User: The site on this DUF1330 domain-containing protein mixes oily side chains with charged groups and exposed backbone, so a binder must cover the former without stranding the latter. How does my minibinder approach it?

Target: MLIMLYYKLVGHTPVAVNSLLEWQDYLHSVQDSGQHLVAETIVGEAKVSTNFSGFDLTFGDPPLLFETMVLGGPHHGRMQRYSTWEQARFGHDRTVIEVMTTSPPDE

Starting binder: MSAAEILKFLYEKYRNNPNGWVEFDLDFEEWIKLVKDIYKEYGKKLKKYFSKSRFKKFMKRAEKDGDYHLALPILFMFADILMSQ

A model of the two together, with the target as the first chain:
Amino acid sequence: MLIMLYYKLVGHTPVAVNSLLEWQDYLHSVQDSGQHLVAETIVGEAKVSTNFSGFDLTFGDPPLLFETMVLGGPHHGRMQRYSTWEQARFGHDRTVIEVMTTSPPDE
Amino acid sequence: MSAAEILKFLYEKYRNNPNGWVEFDLDFEEWIKLVKDIYKEYGKKLKKYFSKSRFKKFMKRAEKDGDYHLALPILFMFADILMSQ
């Protein structure tokens, strides 16, 4: 029935949720708390934003539940996924360096 | 492309690149518009799972905050609901 799995974040640990209503309540709560945000860095006109996405489409082990997005600038639209908060933090810093130092991918 | 076609394209692109970079060319306004367009087009089904008042409140806050990263979870929740019948 479901095409993806839903998670919430407790501290830095992803936890599967039992219902879509529970997940929606979680999404509303993070609008206030910012708990889903791992890091955010402005690089020129671009913003590199790394967060807990709260869903997984792969059904993998471990699931991919964190993502970095590059918003604005010549690298706009880049996105990388990770399975843990620590991997996401590392990936965020790596992405910031790449945005600062490399040419954008081909159109 | 219709909003539904764009959503299907994004779902397939995201699913097919589970461990790598996924590139998209939508800006903030386009992401917000896509979410709103899907809800408008499929509102009869979607409101059973995500009420109109909750949706409006959520989107108003996301738009005020410039919060791109919450748009994608909502879009894929919509895809899950719509594909599940």

Advisor: Its fourth helix lies across the site, flanked by its other helices and a long loop. All structures and binding outcomes here come from computational prediction, not measurement. Each mutant is compared with the baseline, the best design so far.

User: Is the L72M mutant worse at binding than the baseline?

Advisor: No, they are predicted to be comparable. In the binder's fourth helix, leucine only grazes target E67 and M79. Methionine rests against target M69, but binder F24 loses that same partner, perhaps cancelling the gain. Leucine stays.

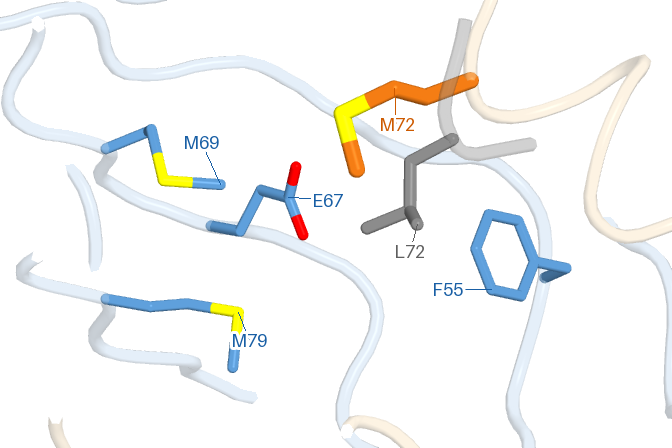
L72M near target F55, E67, M69 and M79, with the old side chain gray, the new one orange and target residues blue. Dashes in these pictures mark polar contacts in a single prediction; the discussion ignores those that don't recur across predictions.

User: Does Y14E weaken or strengthen the binder's grip?

Advisor: Neither, the modelled grip is essentially unchanged. This first-helix tyrosine contacts target F55, L57, M79 and R81 and hydrogen-bonds to E67. Glutamate keeps L57 and forms a salt bridge with R81, which may offset the lost ring. Tyrosine stays.

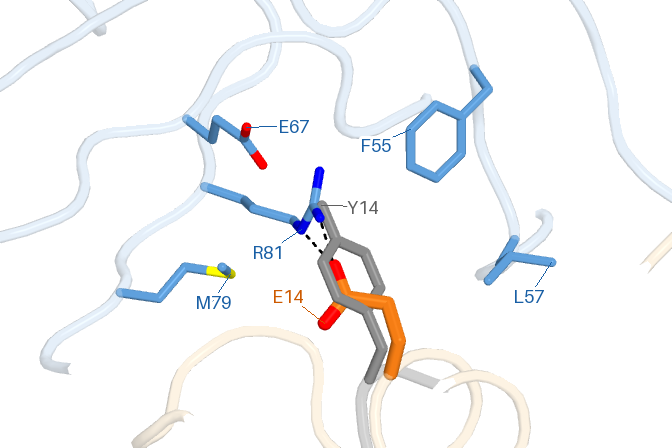
Y14E among target F55, L57, E67, M79 and R81.

User: If the binder carries W21K+V22S, does binding get stronger?

Advisor: No, it is predicted to weaken. In the binder's loop, W21 lies against target R78 and V22 against target M79. Both replacements meet target G77 instead, serine through a backbone hydrogen bond. Lost hydrophobic cover is a plausible cause, though neither change is isolated.

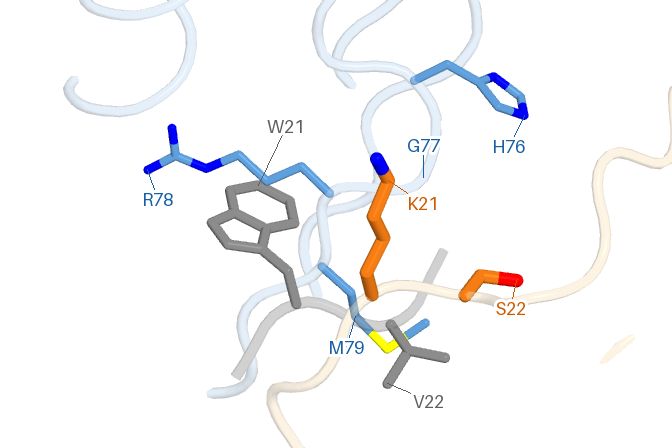
W21K+V22S near target H76, G77, R78 and M79, with the old binder laid onto the new pose.

User: What happens to binding with P73E?

Advisor: It is predicted to improve, and this mutant becomes the baseline. Proline in the fourth helix touches target W23 and F55; glutamate keeps both and also reaches L27 and S53. Nearby, binder H69 gains a hydrogen bond to the backbone of target S49. Longer reach may help, as may removing a proline from a helix.

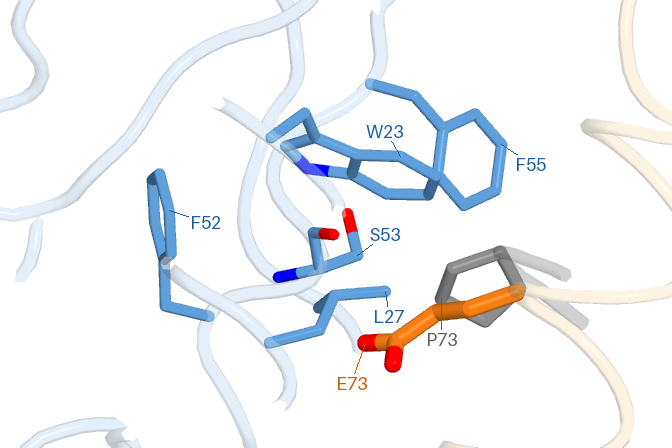
P73E beside target W23, L27, S53 and F55.

User: I propose that F24D+H69Q binds better than the baseline. Do you agree?

Advisor: I disagree; predicted binding is far worse. In the baseline, loop residue F24 pairs its backbone with target G77 and covers M79, while fourth-helix H69 hydrogen-bonds to target S49 and E67. The mutant cannot be placed reliably on the target, so its contacts are unknown and neither change can be singled out.

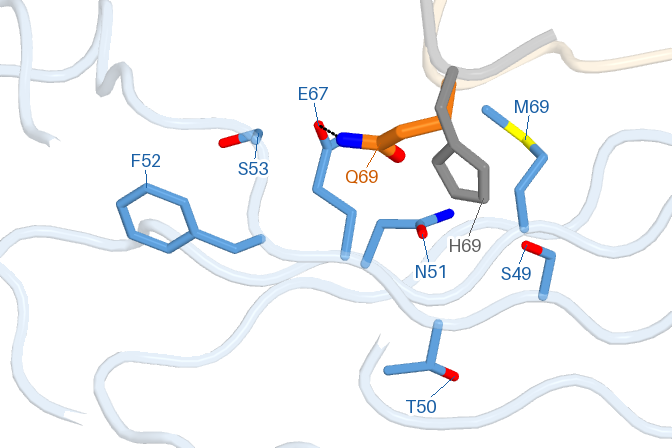
H69Q with target S49, N51, E67 and M69.

User: Does R61L bring stronger binding than the baseline?

Advisor: No, computed binding roughly matches it. The third-helix arginine forms a salt bridge with target D32 and a hydrogen bond to the backbone of Q31, whereas leucine merely brushes target H28 and Q31. Those polar links seem dispensable, perhaps because water competes for them. Arginine stays.

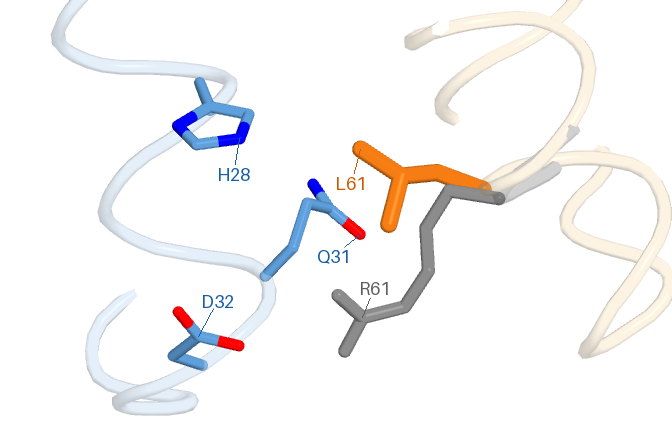
R61L near target H28, Q31 and D32.

User: Is E73D worse at binding than the baseline?

Advisor: No, the predictions are comparable. The shorter aspartate keeps target W23, loses L27, S53 and F55, and sits near the like-charged target E67. That suggests reach alone does not explain the earlier gain from glutamate, which stays.

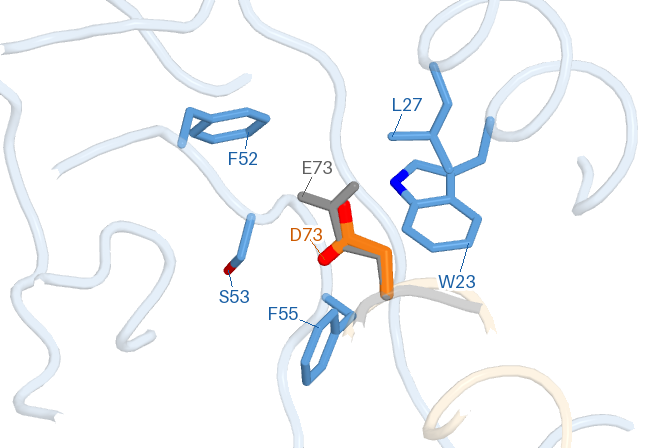
E73D beside target W23, L27, S53 and F55.

User: Does D80Q loosen or tighten the grip?

Advisor: It loosens the predicted grip. Late in the fourth helix, aspartate hydrogen-bonds to target Y6 and to the backbone of I3 and M4. Glutamine keeps the Y6 bond but loses those to the backbone. A carboxylate probably suits these backbone NH groups better than a neutral amide does.

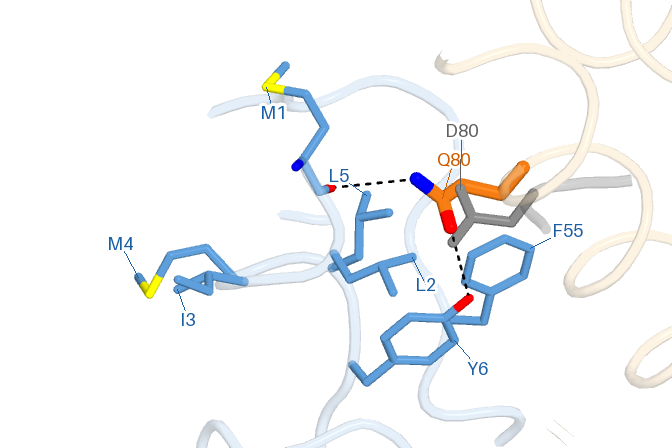
D80Q with target L2, I3, M4, L5, Y6 and F55.

User: If the binder carries L26Q, does it bind more strongly?

Advisor: No, binding is expected to stay about the same. Leucine and glutamine at this loop position both make a backbone hydrogen bond with target H76, a link that needs no particular side-chain chemistry. Leucine stays.

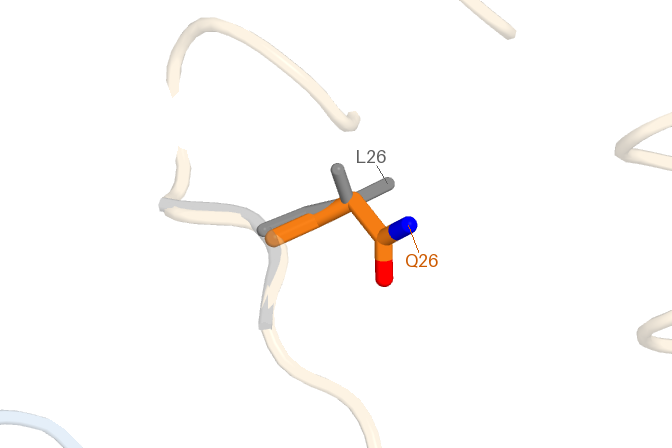
L26Q on the binder, with no target residue near enough to draw.

User: What happens to binding with F50T+M77E?

Advisor: It is predicted to deteriorate sharply. Binder F50, in a loop, rests on target Q24, and fourth-helix M77 nestles against target L20, W23 and Q24. No trustworthy arrangement emerges for the mutant. Putting a charge on that oily patch could be costly, but so could losing the ring.

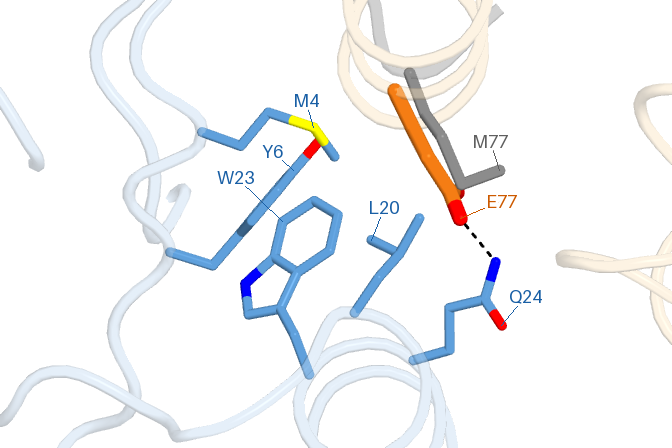
M77E near target M4, Y6, L20, W23 and Q24.

User: Suppose I claim M83H binds better than the baseline. Agree or disagree?

Advisor: Disagree; it is computed to be about equal. Near the end of the fourth helix, methionine skims target I3. Histidine sits more firmly against it, but this peripheral contact seems to add little, and the change is not kept.

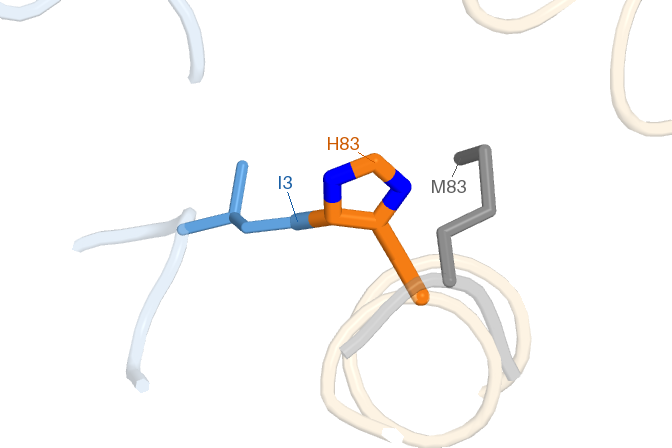
M83H next to target I3.

User: Does W21I produce stronger binding?

Advisor: No, modelled binding is level, so tryptophan stays. It spans target R78, M79 and Q80, while isoleucine holds only R78. The large ring thus appears optional in this loop, which leaves the lysine, the serine or both as suspects in W21K+V22S.

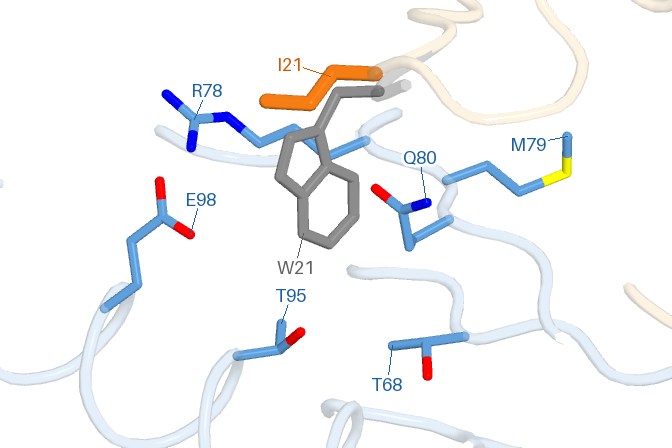
W21I with target R78, M79, Q80 and T95.

User: Is E23Y+L72N worse at binding than the baseline?

Advisor: No, it is predicted to be better, and both changes carry forward. Binder loop position 23 hardly meets the target with either side chain. At binder position 72, leucine contacts target M69 and M79; asparagine keeps M69 and hydrogen-bonds to E67. Binder Y14 also gains hydrogen bonds to target D56 and the backbone of L57. Giving the target's acid another donor is an attractive explanation, but the pair shares the credit.

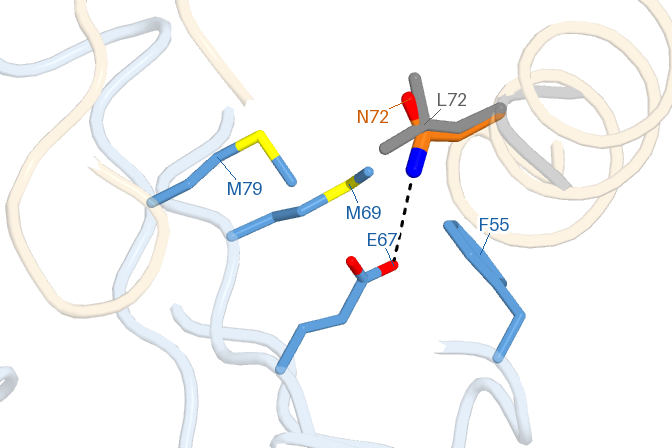
L72N among target F55, E67, M69 and M79.

User: Does L26V weaken or strengthen the hold on the target?

Advisor: It greatly weakens the predicted hold. The loop loses its backbone hydrogen bond with target H76, and binder Y14 loses its new bonds to target D56 and L57. Since glutamine is tolerated here on the earlier baseline, valine's branching close to the backbone may distort the loop. The local contacts hardly explain so large a drop.

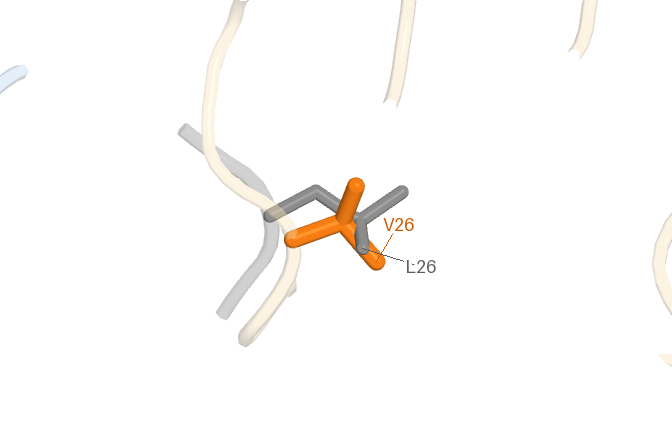
L26V on the binder, with no target residue within drawing range.

User: If the binder carries E73A, does binding strengthen?

Advisor: No, it is expected to weaken. Glutamate lies along target W23, L27, S53 and F55, despite the nearby negative charge of target E67, while alanine scarcely reaches that surface. As aspartate is tolerated earlier, the position seems to need some bulk or polarity beyond a methyl group.

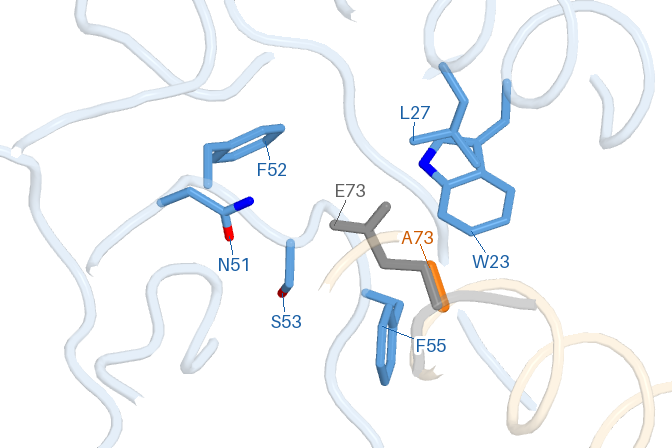
E73A beside target W23, L27, S53 and F55.

User: What becomes of binding with N17A+F24Y?

Advisor: It deteriorates in the prediction. In the binder's loop, N17 has no lasting contact, and alanine only brushes target R81. Binder F24 covers target G77 and M79 and pairs with the G77 backbone; tyrosine holds none of these steadily. Its hydroxyl may unseat the loop, although N17A could contribute.

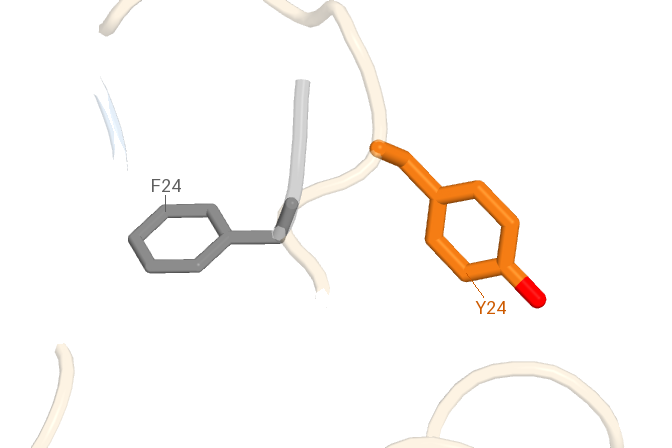
F24Y, with the old binder laid onto the new pose and no target residue near enough to draw.

User: My claim is that R15L+F76L beats the baseline. Do you agree?

Advisor: No, it is predicted to bind far worse. In the first helix, R15 hydrogen-bonds to the backbone of target L57; leucine touches L57 and T58 without that bond. Fourth-helix position 76 still meets target F55 and L57, but with a smaller side chain, and binder Y14 loses its bonds to target D56 and L57. Either change could loosen the hold on this target loop.

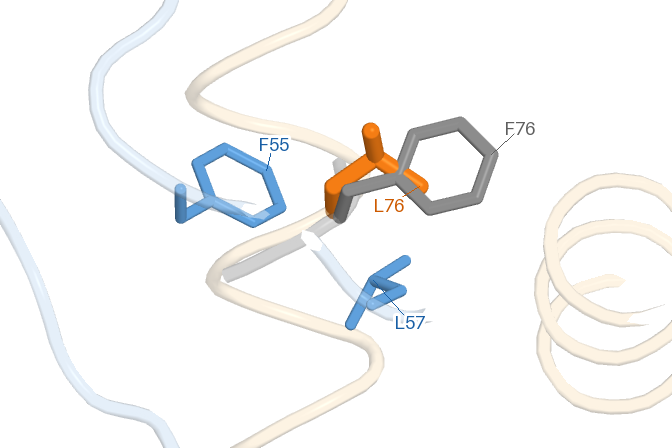
F76L against target F55 and L57.

User: Which design is best overall?

Advisor: The one carrying E23Y+L72N+P73E, which is predicted to bind far better than the start and has a confidently modelled interface.

Final binder: MSAAEILKFLYEKYRNNPNGWVYFDLDFEEWIKLVKDIYKEYGKKLKKYFSKSRFKKFMKRAEKDGDYHLANEILFMFADILMSQ

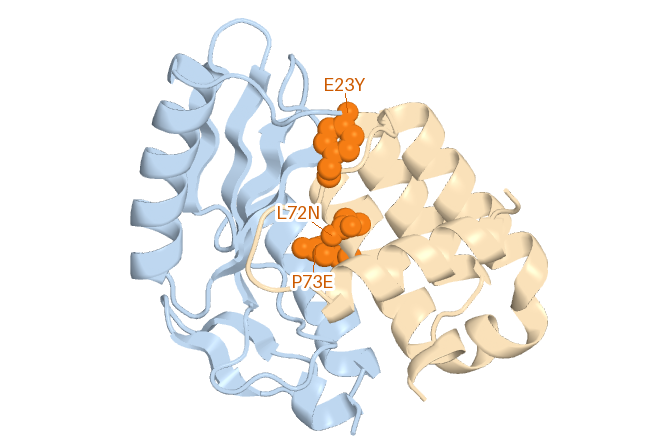
The final complex, with the target pale blue, the binder pale orange and side chains that differ from the start as orange spheres.

User: What does this target want from a binder?

Advisor: The predictions favor a fourth helix that mixes polar and oily groups. Binder position 73 does well with glutamate or aspartate beside target W23, and position 80 with aspartate near the target's N-terminal stretch. Paired changes suggest, less certainly, hydrogen-bonding side chains at binder 69 and 72 for target E67, an aromatic ring at 76 for target F55 and L57, and a hydrophobic residue at 77 for target L20 and W23.

Around that helix, they favor a binder loop whose backbone bonds to target H76, G77 and M79. Again on paired evidence, that means keeping hydrophobic residues at binder 21 and 22 and phenylalanine at 24, along with arginine at 15 in the first helix. Binder positions 14, 61 and 83 tolerate the replacements tried.

The predictions disfavor proline or alanine at binder 73, glutamine at 80 and valine at 26, and they suggest caution about putting charges in place of the oily contacts at 21, 24 and 77.